Client: Here is the target, the biopolymer transporter ExbD from an Acidobacteriota bacterium, possibly just one domain: MRNRQQSQQSRTIVIQIVWTTNGQPPALKINQENVRWEDLETRLAEIYLKRAEKVAFVRGDADVDFQYVADVIDVAHHAGVERIGLLTEQPESGGE

Here is the starting antibody Fv: VH: EVQLQQSGAELVRPGASVKLSCTASGFSLNVNSIHWVKQRPEQGLEWIGRILAGLGIIEYDPSFQGKATITADTSSNTAYLELSSLTSEDTAVYYCTRIYYYRGAGRAYWGQGTSVTVSS VL: DIQMTQSPASLSASVGETVTITCRASGNIDNRLAWYQQKQGKSPQLLVYNAYNLVDGVPSRFSGSGSGTQYSLKINSLQPEDFGSYYCQHYYEGPRLTFGGGTKLEVK

How does it sit?

Consultant: The structures and effects on binding are all model predictions, with no assay behind them. Numbering runs sequentially along each chain, and antibody residues are marked heavy or light.

The Fv lies against a mostly helical surface. Heavy V31 and L55 cover a hydrophobic patch around target A45 and L49, while heavy N32 hydrogen-bonds to target T42. Heavy R50, heavy Y102 and light G94 hydrogen-bond to target H78. Heavy R103 forms a salt bridge with target D71, and light R32 with target D71 and D74.

Client: What does heavy G54H + light G94Y do?

Consultant: It ranks worse than the start, our first baseline. Heavy G54 in CDR-H2 grazes target L49, and light G94 in CDR-L3 bonds to target H78 through its backbone. With rings replacing both, the model cannot place the antibody reliably. Crowding is plausible, but either mutation could be responsible.

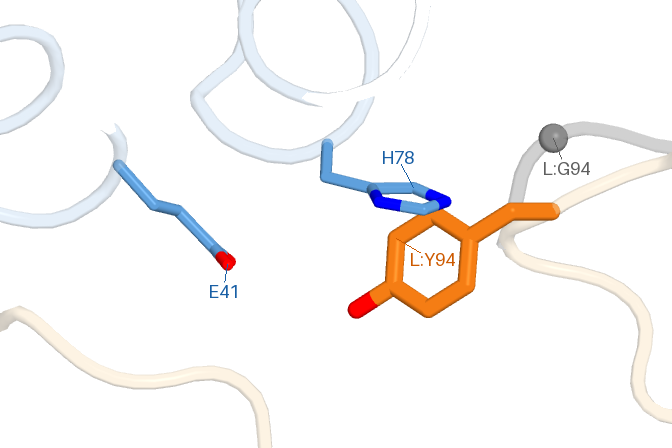
Light G94Y overlaid on the earlier pose near target E41 and H78, with the old side chain gray, the new one orange and target residues blue. The close-ups each come from a single predicted structure, whose polar contacts are dashed; the text counts only contacts that most of the models share.

Client: And heavy G54S alone?

Consultant: That also ranks worse, with no dependable pose. Since even serine is unwelcome beside target L49, the loop may need glycine's minimal size or backbone freedom.

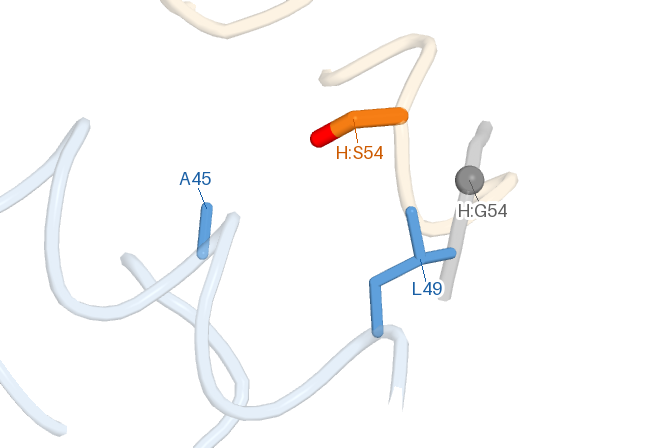
Heavy G54S with target A45 and L49.

Client: How about heavy R103N in CDR-H3?

Consultant: This design ranks better and becomes the baseline. The arginine lay against target Q67 and Y68 and paired with D71. Asparagine gives up that salt bridge and rests on target W37 and Y68, while heavy Y102 gains contact with target D71. The shorter side chain may let the loop settle more snugly.

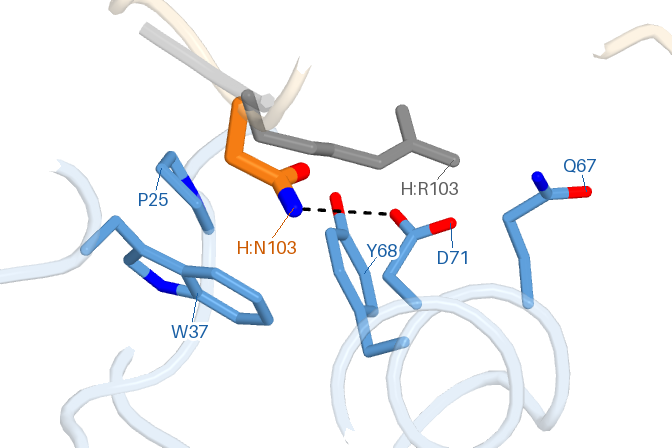
Heavy R103N with target P25, W37, Q67, Y68 and D71.

Client: What about heavy N32D in CDR-H1?

Consultant: It ranks far worse. The asparagine hydrogen-bonds to target T42, and with aspartate no convincing complex emerges. Aspartate has a similar shape, but it lacks the amide hydrogen donor and brings negative charge near target E41, which it probably repels.

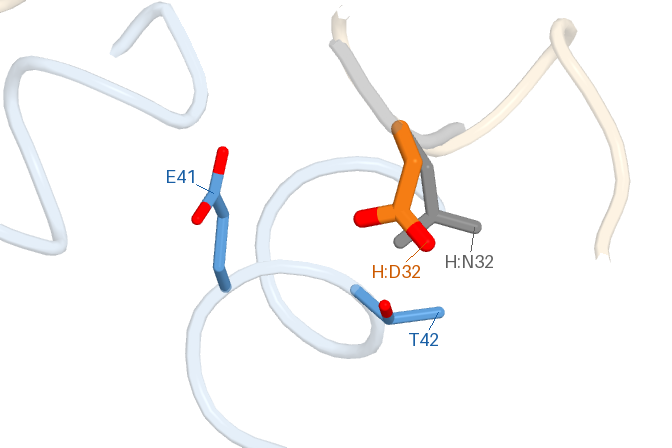
Heavy N32D overlaid on the earlier pose near target E41 and T42.

Client: And light G94E?

Consultant: Far worse is how that ranks too. The glycine's backbone bond to target H78 gives way to an uncertain pose. This time the position is changed alone, and a side chain may simply not fit. Nearby target D74 could also repel the acid.

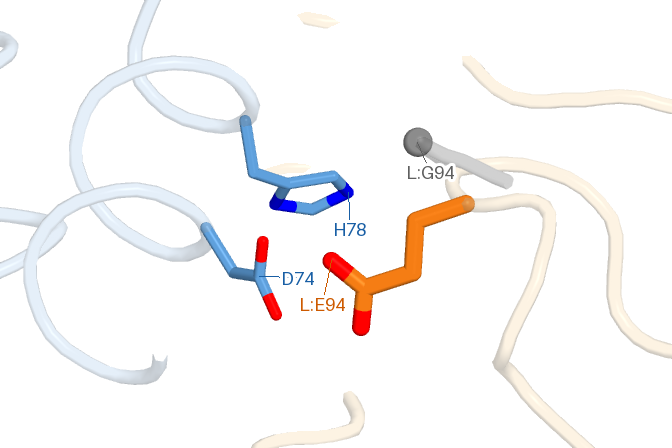
Light G94E with target D74 and H78.

Client: How does heavy N30W fare?

Consultant: The design ranks far worse. This CDR-H1 asparagine only brushes target L49. Tryptophan could in principle cover that leucine, yet the model finds no reliable placement. The old contact explains little, though the ring may be too bulky.

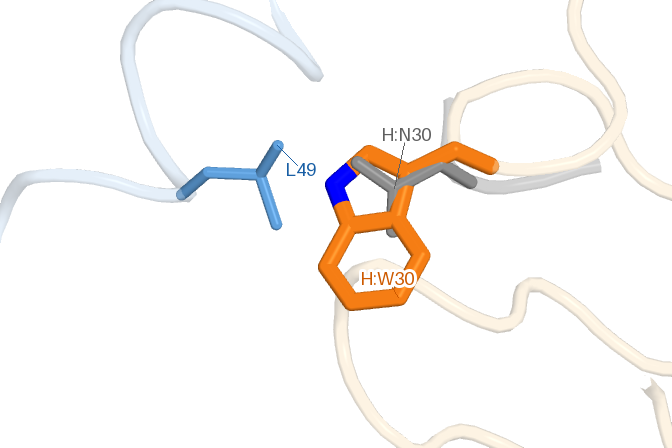
Heavy N30W with target L49.

Client: What happens with heavy Y100R + Y101K?

Consultant: The pair ranks better, and both mutations join the baseline. Heavy Y100 lay against target W37 and E38 and bonded to the W37 backbone. Arginine instead hydrogen-bonds to target T42 and the E38 backbone. Heavy Y101 had no lasting contact, whereas lysine forms a salt bridge with target D74 and leans on V75 and H78.

Elsewhere, heavy S33 gains a hydrogen bond to target E41, and heavy R50 packs against target H78. Light R32 loses target D74, heavy V31 loses target L49, and heavy N103 loses target W37. Positive charge in CDR-H3 likely suits this acidic surface, but neither mutation can be credited alone.

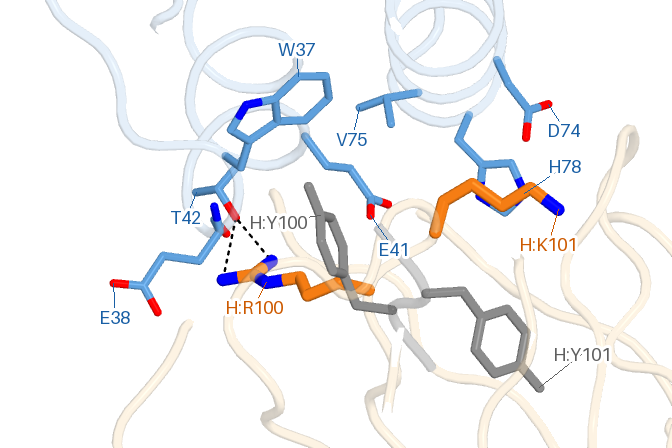
Heavy Y100R + Y101K with target W37, E38, E41, T42, D74, V75 and H78.

Client: What about heavy S33Y + light R32N?

Consultant: Together they rank far worse. In CDR-H1, tyrosine trades serine's hydrogen bond to target E41 for packing against it, and bonds to the target H78 backbone. Heavy R50 loses its own bond to that backbone, and heavy L52 leaves target A79. In CDR-L1, asparagine drops the salt bridge to target D71 and finds no replacement. Displaced neighbours, the lost charge or both could be the cause.

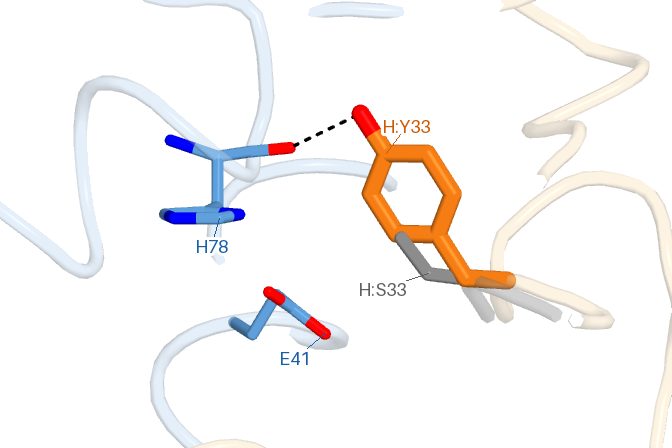
Heavy S33Y with target E41 and H78.

Client: And light G94P?

Consultant: It ranks far worse. In this baseline the glycine only skims target D74 and H78, yet proline leaves no trustworthy pose. Tyrosine, glutamate and proline all appearing in poorer designs suggests that this spot needs glycine's compactness or flexibility.

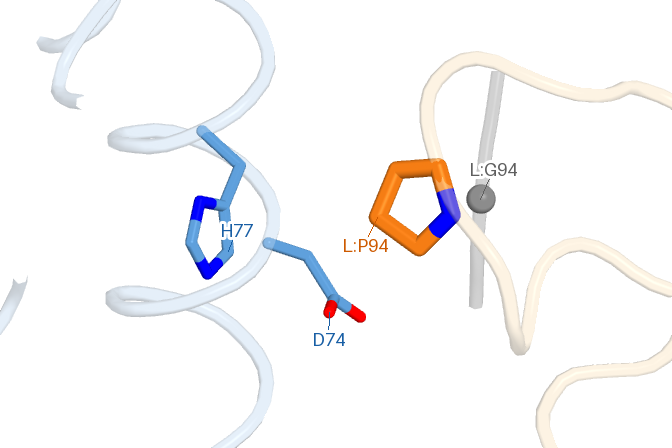
Light G94P with target D74 and H77.

Client: What does heavy G104P do?

Consultant: This one ranks better and is carried forward. The glycine had no regular contact, while proline's ring packs against target W37. Heavy V31 also regains target L49. Proline often sits well on aromatic rings, and it may steady CDR-H3 in a useful shape.

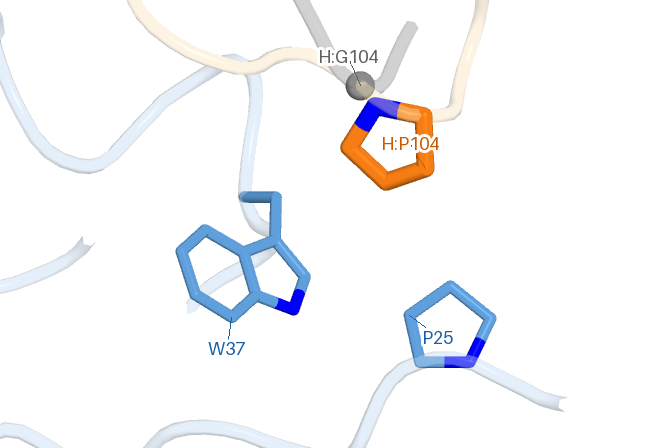
Heavy G104P with target P25 and W37.

Client: How about light E93T?

Consultant: It ranks about the same, so the baseline stays. Glutamate and threonine both sit at the fringe of target D74 in CDR-L3, apparently too loosely engaged for the charge to matter much.

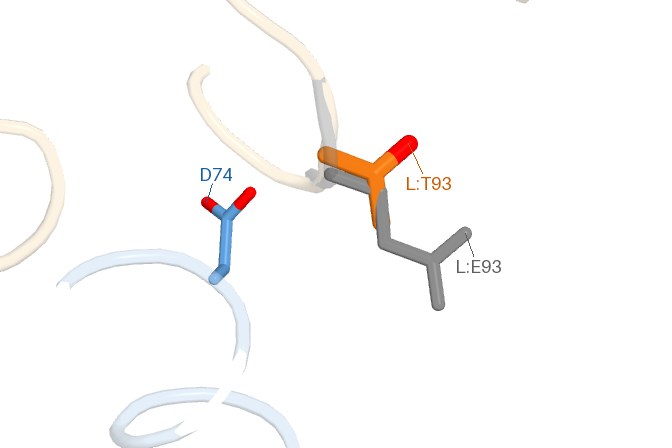
Light E93T with target D74.

Client: And light N53S?

Consultant: The ranking is essentially unchanged, and the mutation is not kept. Neither asparagine nor serine at this CDR-L2 position stays in touch with the target.

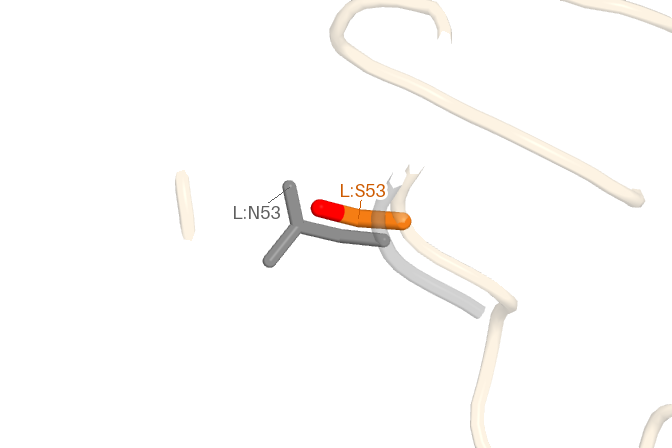
Light N53S, with no target residue close enough to draw.

Client: What about light P95Y?

Consultant: That design ranks worse. The CDR-L3 proline just grazes target H78, whereas tyrosine presses on both H78 and E41. Heavy R50 and R100 gain salt bridges to target E41 and D39, respectively. However, heavy K101 comes off target H78, and heavy R107 loses the baseline's salt bridge to target E38. The rearrangement, or the loss of proline's rigidity, seems to outweigh the new contacts.

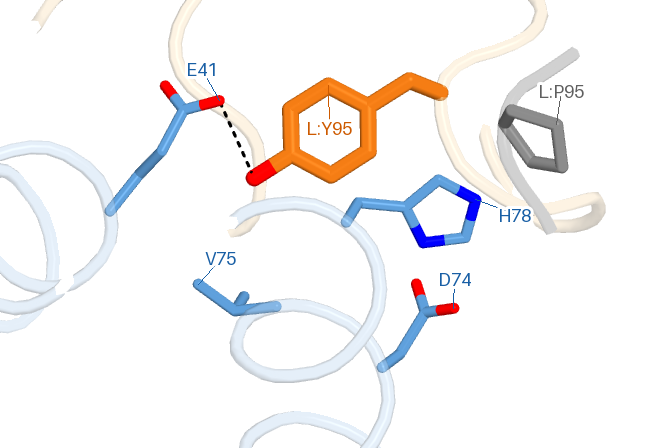
Light P95Y with target E41, D74, V75 and H78.

Client: How does heavy V31I do?

Consultant: It ranks worse. Valine fits against target T42, A45, E46 and L49. Isoleucine keeps the others but misses L49, and heavy R107 again parts from target E38. Even one added carbon may shift how the antibody sits.

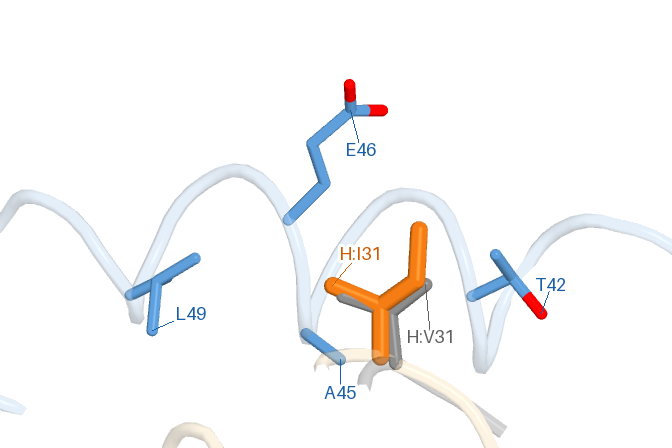
Heavy V31I with target T42, A45, E46 and L49.

Client: And heavy S33I + Y102G?

Consultant: The combination ranks far worse, and its pose is unresolved. The serine hydrogen-bonds to target E41 through both backbone and side chain, and isoleucine has no hydroxyl. The tyrosine spans target W37 and D71, which glycine cannot do. Either loss might be enough.

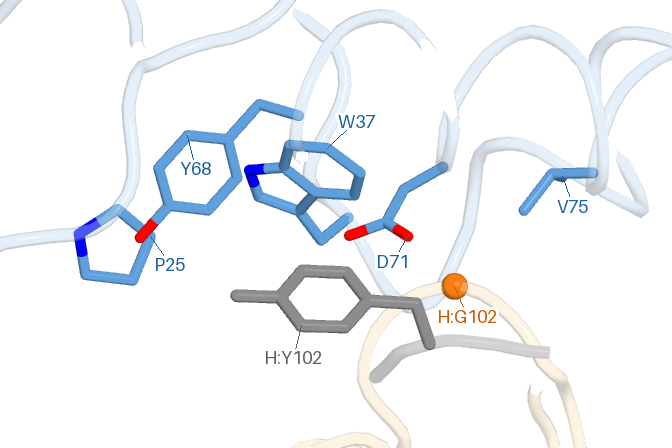
Heavy Y102G with target P25, W37, Y68, D71 and V75.

Client: What about heavy I57F?

Consultant: It ranks far worse. This CDR-H2 isoleucine lightly meets target H78, A79 and G80. Phenylalanine settles on G80, while heavy V31 loses target L49. The ring may nudge the antibody aside, though these contacts hardly explain so large a drop.

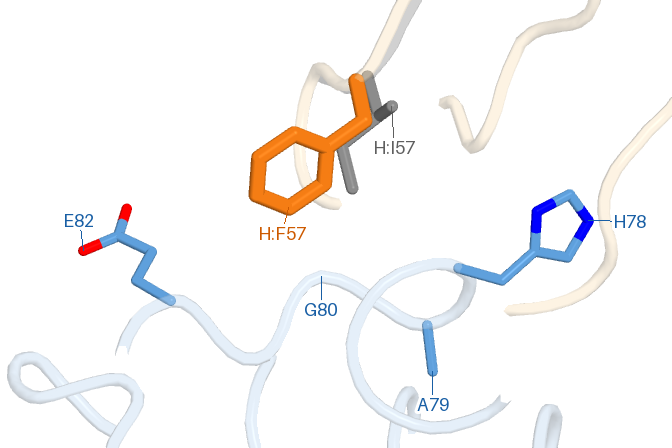
Heavy I57F with target H78, A79, G80 and E82.

Client: Which design is best overall?

Consultant: The one with heavy Y100R + Y101K + R103N + G104P, all in CDR-H3. It ranks far better than the start, and its interface is predicted with confidence.

Its sequence is: VH: EVQLQQSGAELVRPGASVKLSCTASGFSLNVNSIHWVKQRPEQGLEWIGRILAGLGIIEYDPSFQGKATITADTSSNTAYLELSSLTSEDTAVYYCTRIRKYNPAGRAYWGQGTSVTVSS VL: DIQMTQSPASLSASVGETVTITCRASGNIDNRLAWYQQKQGKSPQLLVYNAYNLVDGVPSRFSGSGSGTQYSLKINSLQPEDFGSYYCQHYYEGPRLTFGGGTKLEVK

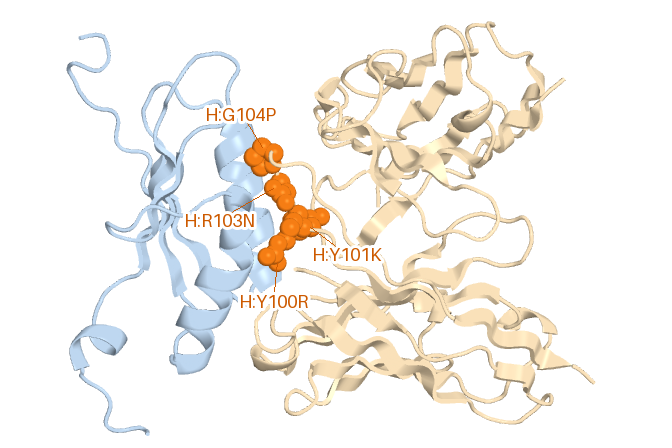
The whole final complex, with the target pale blue, the binder pale orange and side chains that differ from the start as orange spheres.

Client: So what does this target want from a binder?

Consultant: The predictions favor positive charge facing its acids. Heavy R107 pairs with target E38, heavy R100 with target E41, heavy K101 with target D74, and light R32 with target D71. Charge is not needed everywhere, since asparagine ranks above arginine at heavy 103.

They also favor close nonpolar fits: heavy V31, L52 and L55 around target A45, Y48, L49 and A79, and the rings of heavy Y102 and P104 against target W37. Small, neutral hydrogen-bonding residues, heavy N32 and S33, suit target T42 and E41, while heavy R50 holds target H78.

They argue against replacing the glycines at heavy 54 and light 94, putting an acid at heavy 32, or adding bulk at heavy 30, 31 and 57 or light 95. The swaps at light 53 and 93 make little predicted difference.